# Side-chain swaps in a nanobody directed at a PqqD family protein

The binder covers a largely helical surface on a PqqD family protein from Pseudooceanicola, where aliphatic and aromatic side chains are bordered by loops bearing polar and charged groups. All structures and outcomes here are computational predictions, and no binding has been measured.

Target sequence: MPYARSVAGYDLEAHSGGLILRARSGSTEHRLDRVSGLVYTFCDGRTSNCEIAGYLAMILGDAAPGPREMDRIITRLSLLGLVEVQPSASAA

Starting binder, a 116-residue nanobody: EVQLVESGGGLVQAGGSLRLSCAASGSISSYIVWGWYRQAPGKQRVVVASIILDDIIYYSNSVKGRFTISRDNAKNTVYLQMNSLKPEDTAVYYCWLMLNPRGNYWGQGTQVTVSS

Structure prediction before any mutation:
């Protein structure tokens, strides 16, 4: 069951439209919608992608992403360099 | 460990209003979710309204426009203002706080009964 861990070096700002990630060095900024932003905050290397999906269903009800959309979100975060995908949980 | 105490439930006529309170035992500086869930008899516990990532407000479609969630940081309390209540709003209402995936807490619940 895969895991994702957020990459260090970003400052986070929540707002009604989602989450803004600003690199501490340089001027890079990523704007994530509400769902992707919430997924990002669960990416601690210790919560499986399956567990994240379960929490999103509980938090967002009918607005929660399905399995394919969840996979797309994690893949996009990884391609942006915001998370690293791992086959097993990180050490605490 | 955080303890959550809900209050403000009761019996109310359809069209009426109630205000629920959820008080936390300690100061809460940040959280993933702090919100309200409900469970009607024989049904699953489902989200009603929540504050996500300290700032993003979510409402289920069934309550949008009728319910308002708010927070008082000084009181470590989250409120649910319920207006235009309907019999289908009858449920036990639970407060849920998620600080992180490993630390989340439920209150004991408060009954809301809406008579027609």
């Amino acid at each position: 069951m895969p895991y994702a861990r957020s990459v260090a070096g970003y400052d986070l700002e929540a707002h009604s439209g989602g989450l803004i990630l600003r690199a501490r060095s340089g001027s890079t900024e990523h704007r994530l919608d509400r769902v992707s932003g919430l997924v990002y905050t669960f990416c601690d290397g210790r919560t499986s992608n399956c567990e994240i999906a379960g929490y999103l269903a509980m938090i967002l009800g009918d607005a929660a992403p399905g399995p394919r959309e969840m996979d797309r979100i994690i893949t996009r975060l990884s391609l942006l360099g915001l998370v690293e995908v791992q086959p097993s949980a990180s050490a605490a | 460990e955080v303890q959550l105490v809900e209050s403000g439930g009761g019996l109310v006529q359809a069209g009426g209003s109630l205000r629920l309170s959820c008080a936390a035992s300690g100061s809460i500086s940040s959280y993933i979710v702090w919100g309200w869930y409900r469970q009607a008899p024989g049904k699953q516990r489902v989200v009603v309204a929540s504050i996500i990532l300290d700032d993003i407000i979510y409402y289920s479609n069934s309550v949008k426009g009728r319910f308002t969630i708010s927070r008082d940081n000084a009181k470590n309390t989250v409120y649910l203002q319920m207006n235009s209540l309907k019999p289908e709003d009858t449920a036990v209402y639970y407060c849920w706080l998620m600080l992180n995936p490993r630390g989340n807490y439920w209150g004991q619940g408060t009954q809301v009964t809406v008579s027609s």

Numbering is sequential along each chain and follows no antibody scheme. Each trial modifies the baseline, the best design so far.

## Trial 1. I52->Y/I56->R/P101->Y

The I52->Y/I56->R/P101->Y variant is predicted to bind far less avidly than the starting design, which remains the baseline. Originally, binder I52 rests on target L38 and I59, binder I56 on target S16, G18 and R34, and binder P101 on target F42 and T47. The variant cannot be placed reliably. Its larger side chains may crowd the interface, but none can be blamed individually.

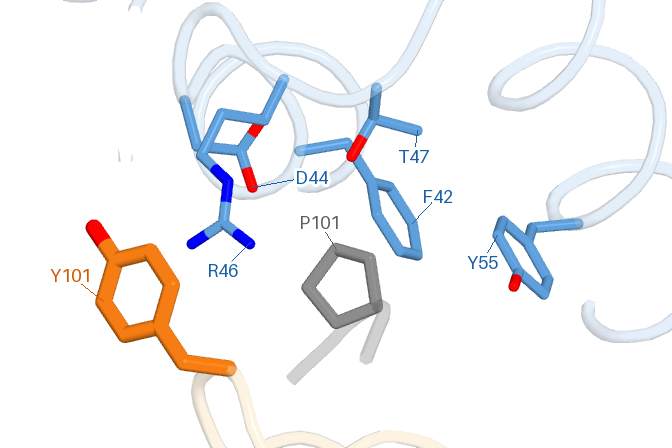
P101->Y overlaid on the earlier pose, with the old side chain gray, the new one orange and target F42, T47 and Y55 among the residues in blue. Dashes in these pictures mark polar contacts in a single prediction; some don't hold up in repeat predictions, and the text doesn't count them.

## Trial 2. D54->N

Introducing D54->N into the binder increases its predicted affinity, and the swap is kept. Neither side chain at this CDR2 position touches the target consistently, so contacts do not explain the benefit of replacing a carboxylate with a neutral amide.

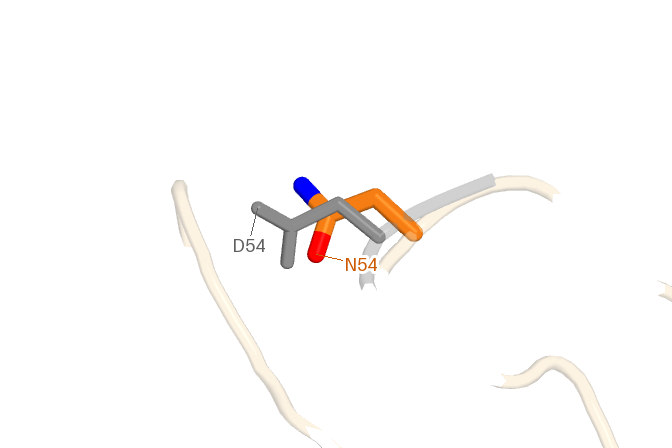
D54->N, with no target residue near enough to draw.

## Trial 3. I32->K/I52->L/Y58->F

For the I32->K/I52->L/Y58->F variant, the computed strength of binding shrinks, and the baseline stands. In CDR1, K32 retains contact with target F42, reaches target Y55 and forms a salt bridge with target D44. Binder L52 trades target I59 for F42, while binder F58 lacks the hydroxyl that bonded to the backbone of target L60. The nanobody shifts, and its framework Y37 loses packing against target M58.

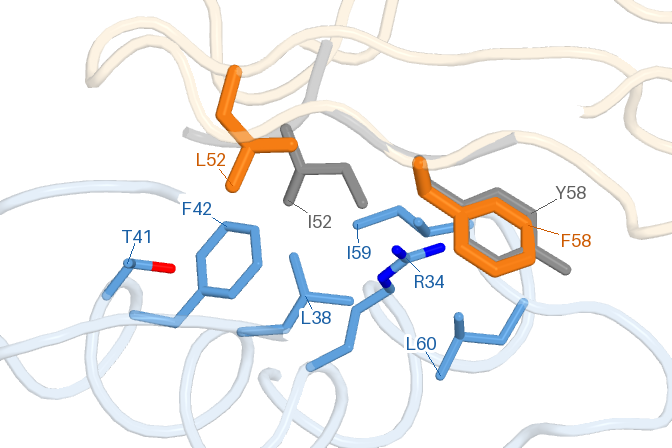
Y58->F and I52->L near target R34, L38, F42, I59 and L60, with the old binder overlaid on the new pose.

## Trial 4. L53->D/R102->P

The modelled affinity of the L53->D/R102->P variant is lower than the baseline's, and both swaps are dropped. Binder L53 lies against target L38 and T41, and binder R102 pairs with target D44 and hydrogen-bonds to target R46 and T47. Neither replacement holds a steady contact, and the pose moves. Lost nonpolar packing and lost polar bonds may both contribute.

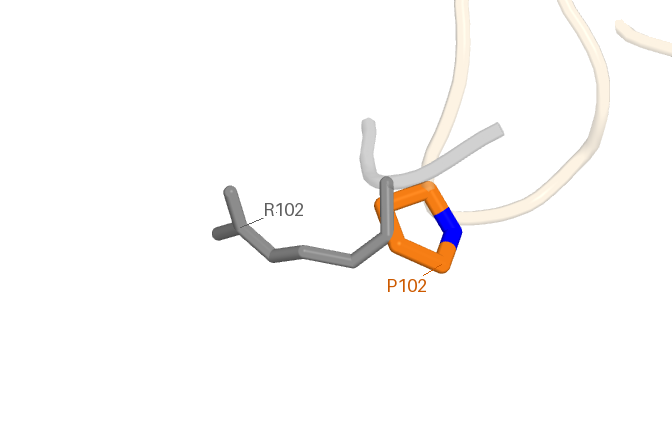
R102->P, with the old binder overlaid on the new pose and no target residue near enough to draw.

## Trial 5. I32->S/D55->L/I56->L

Relative to the baseline, I32->S/D55->L/I56->L makes the predicted interaction weaker and is discarded. Binder S32 no longer reaches target F42. Binder L55 still touches target H15 but cannot make the aspartate's hydrogen bond to the backbone of target S16. These losses may account for the decline, since binder L56 keeps the isoleucine's partners.

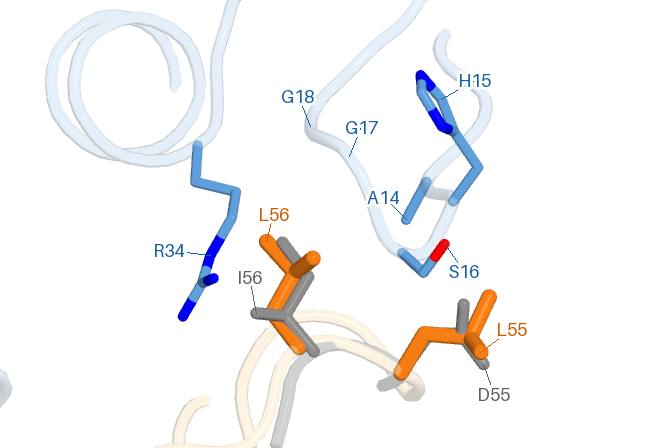
I56->L and D55->L beside target H15, S16, G18 and R34.

## Trial 6. I52->S/W96->Y/M98->V

The I52->S/W96->Y/M98->V variant is expected to bind far less avidly than the baseline and is set aside. Binder S52 and Y96 both lose target I59, the serine only grazes target L38, and binder V98 loses target F42. Shrinking these side chains together probably leaves the hydrophobic helices poorly covered, and the pose changes.

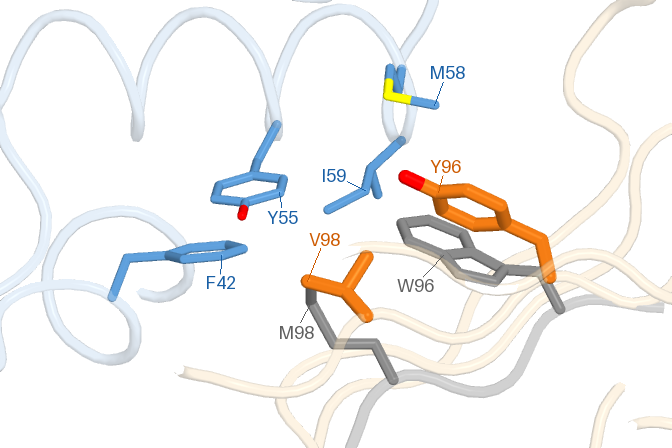
W96->Y and M98->V with target F42, Y55, M58 and I59.

## Trial 7. I32->K/Y58->F

Introducing I32->K/Y58->F increases the computed affinity, and both swaps join the baseline. Binder K32 preserves packing against target F42 and adds a hydrogen bond to the backbone of target T41, as suits a long aliphatic chain with a polar tip. Binder F58 gives up the hydrogen bond to target L60 but lies against that residue and target A63. Trial 3 differs only by I52->L, which implicates that swap in the earlier decline.

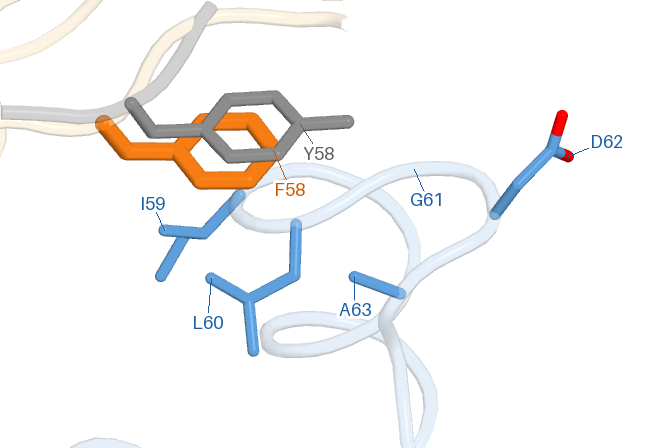
Y58->F beside target I59, L60 and A63.

## Trial 8. L53->Y/P101->L

For the L53->Y/P101->L variant, predicted binding strength shrinks sharply, and neither swap is kept. Binder Y53 extends beyond target T41 to A14, L19, G37 and L38, hydrogen-bonding to the backbone of the last two. However, binder L101 loses the proline's hold on target F42 and Y55, and binder I52 leaves target L38. The added contacts apparently fail to offset disruption elsewhere.

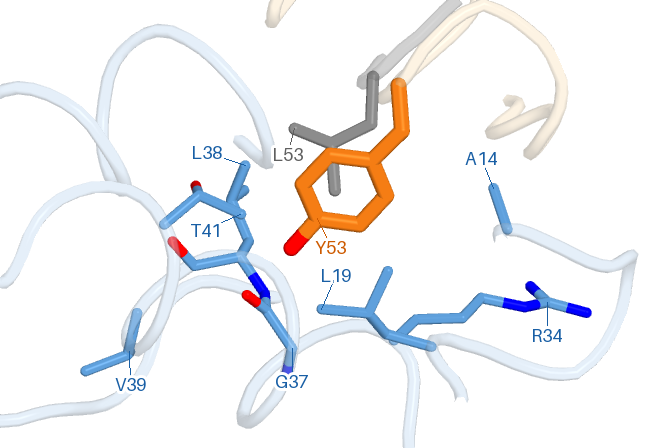
L53->Y among target A14, L19, G37, L38 and T41.

## Trial 9. I56->L/M98->L

The modelled affinity of the I56->L/M98->L variant is lower, so the baseline is unchanged. Binder L56 leaves target R34 for the loop around target H15. Binder L98 keeps the methionine's partners, target F42 and Y55, but nearby binder P101 stops packing against both. The cost may therefore be indirect.

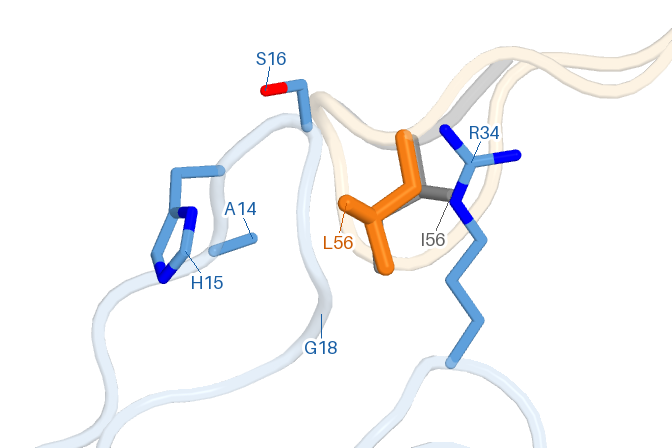
I56->L with target A14, H15, S16, G18 and R34.

## Trial 10. V33->F/D55->S/F58->A

Relative to the baseline, V33->F/D55->S/F58->A makes the predicted interaction neither stronger nor weaker and is not adopted. Binder F33 meets target I59 as valine does, and binder S55 replaces packing against target A14 with a hydrogen bond to its backbone. Binder A58 loses target L60 and A63. Gains and losses may cancel.

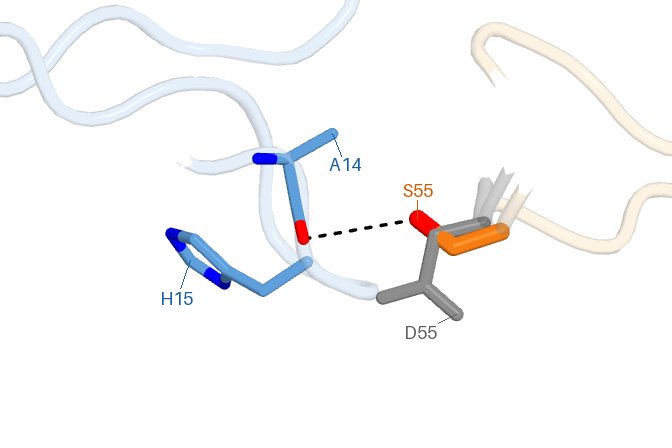
D55->S beside target A14 and H15.

## Trial 11. S50->Y

The S50->Y variant is predicted to bind far less avidly than the baseline and is rejected. Binder S50 only brushes target I59, and with tyrosine no reliable pose emerges. There is probably too little room here for an aromatic ring.

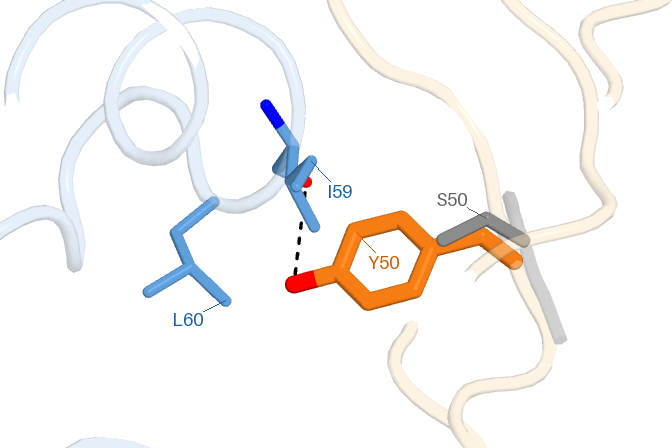
S50->Y near target I59 and L60.

## Trial 12. R102->G

Introducing R102->G leaves the computed affinity essentially unchanged, and the baseline keeps arginine. Glycine removes a salt bridge to target D44, but also a positive charge close to target R46. Attraction and repulsion may balance, or both may matter little.

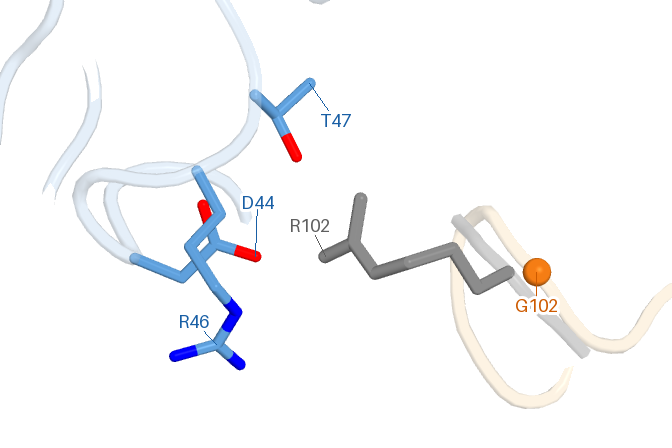
R102->G with target D44, R46 and T47.

## Trial 13. S30->D/D55->G/I56->L

For the S30->D/D55->G/I56->L variant, predicted binding strength grows, and all three swaps are carried forward. Binder position 30 makes no steady contact before or after, and binder G55 scarcely reaches target A14. Binder L56 leaves target R34 and settles on target A14, G18 and G37. Some neighboring packing is lost, but new hydrogen bonds link binder N54 to target T41 and the backbone of binder I57 to target R34. Because I56->L also appears in two losing variants, any benefit may depend on glycine letting CDR2 adjust.

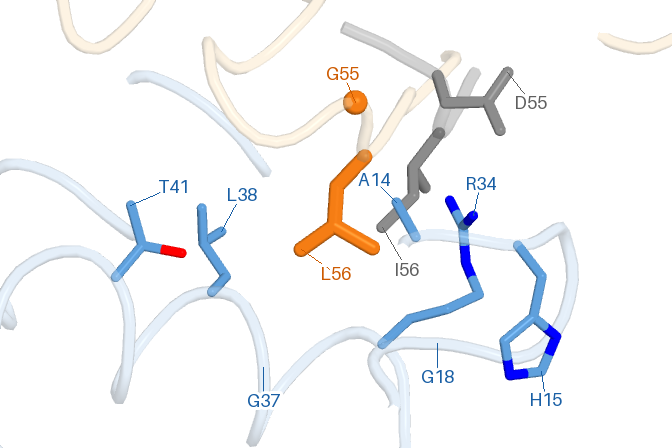
I56->L and D55->G with target A14, G18, R34, G37 and T41.

## Trial 14. N54->Y/I57->H

The modelled affinity of the N54->Y/I57->H variant is lower than that of the baseline, which is retained. Binder Y54 exchanges the hydrogen bond to target T41 for packing against target L12 and T41, while binder H57 preserves the backbone bond to target R34. The small amide may suit the threonine better, although the swaps are not tested separately.

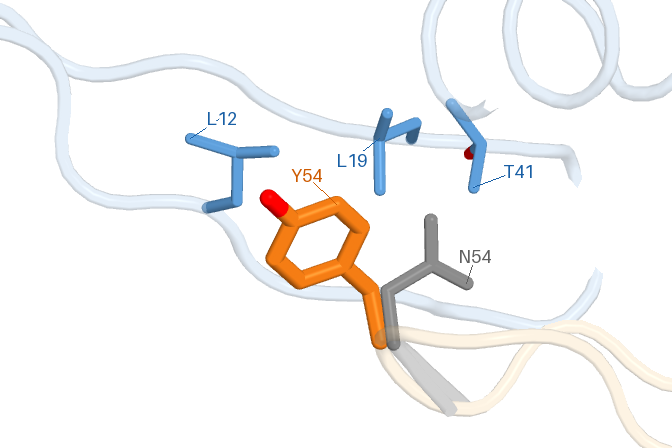
N54->Y near target L12, L19 and T41.

## Trial 15. I57->F/F58->L/N104->D

Relative to the baseline, I57->F/F58->L/N104->D makes the computed interaction weaker and is dropped. Binder F58 spans target R34, L38, I59 and L60, a patch that leucine only skims. Binder F57 loses the backbone bond to target R34, and binder D104 loses a faint contact with target M58. The pose shifts, possibly because CDR2 is less well anchored.

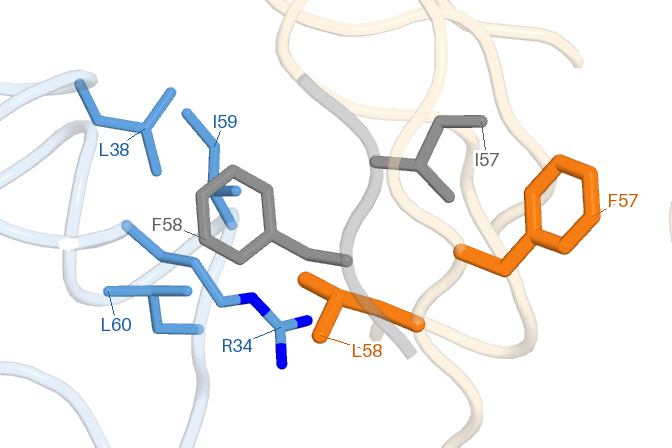
F58->L and I57->F with target R34, L38, I59 and L60.

## Trial 16. S50->T/M98->L/N104->Q

The S50->T/M98->L/N104->Q variant is expected to bind more avidly and becomes the baseline. Binder T50, larger than serine by a methyl group, turns a marginal contact with target I59 into packing. Binder L98 retains target F42 and Y55, and binder Q104 lightly touches target Y55 and M58. Filling a small gap beside binder position 50 is a plausible cause, though no variant isolates it.

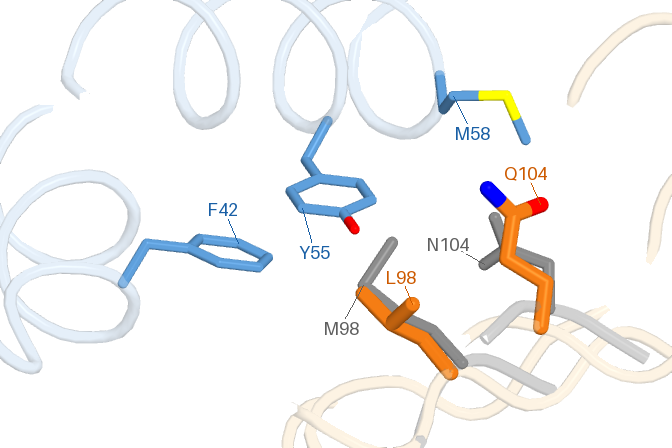
M98->L and N104->Q with target F42, Y55 and M58.

## Trial 17. F58->L/P101->D

Introducing F58->L/P101->D decreases the predicted affinity, and the baseline stands. Binder D101 forms a salt bridge with target R46, which proline hardly reaches, but binder L58 again loosens contact with target R34, L38, I59 and L60. The charge pair seemingly cannot make up for the missing ring, and losing proline's rigidity may add to the cost.

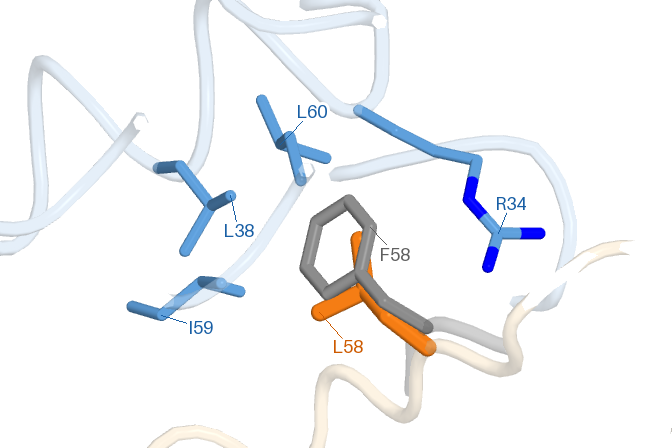
F58->L beside target R34, L38, I59 and L60.

## The resulting design

The best design comes from trial 16 and carries S30->D/I32->K/S50->T/D54->N/D55->G/I56->L/Y58->F/M98->L/N104->Q. It is predicted to bind far better than the starting nanobody, with a confidently modelled interface.

Final sequence: EVQLVESGGGLVQAGGSLRLSCAASGSISDYKVWGWYRQAPGKQRVVVATIILNGLIFYSNSVKGRFTISRDNAKNTVYLQMNSLKPEDTAVYYCWLLLNPRGQYWGQGTQVTVSS

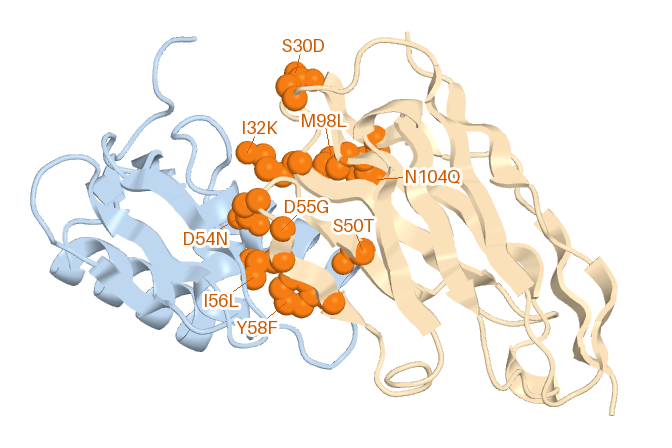
The final complex, with the target pale blue, the binder pale orange and side chains that differ from the start as orange spheres.

## What the predictions favor

The predictions favor closely fitted nonpolar cover over the target's helices. Binder V33, V47 and T50 surround target I59, binder I52 meets target L38, and binder L98 covers target F42 and Y55. The binder aromatics Y37, W96 and W106 gather around target M58. In the final arrangement, phenylalanine appears to suit binder position 58, between target R34 and L60, although alanine is tolerated in an earlier combination.

Around this core, the favored design places binder K32 against target T41, F42 and D44, and bonds the neutral amide of binder N54 to target T41. It pairs glycine with leucine at binder positions 55 and 56, next to a backbone hydrogen bond to target R34. The side chain of binder R102 appears dispensable.

The predictions argue against a bulky ring at binder position 50 and leucine at 52. Less certainly, because the swaps come in groups, they disfavor shrinking binder positions 52, 96 and 98 together, leucine at 58, and replacing binder P101. Extra contacts or a new salt bridge do not appear to pay when they come at the expense of existing hydrophobic packing.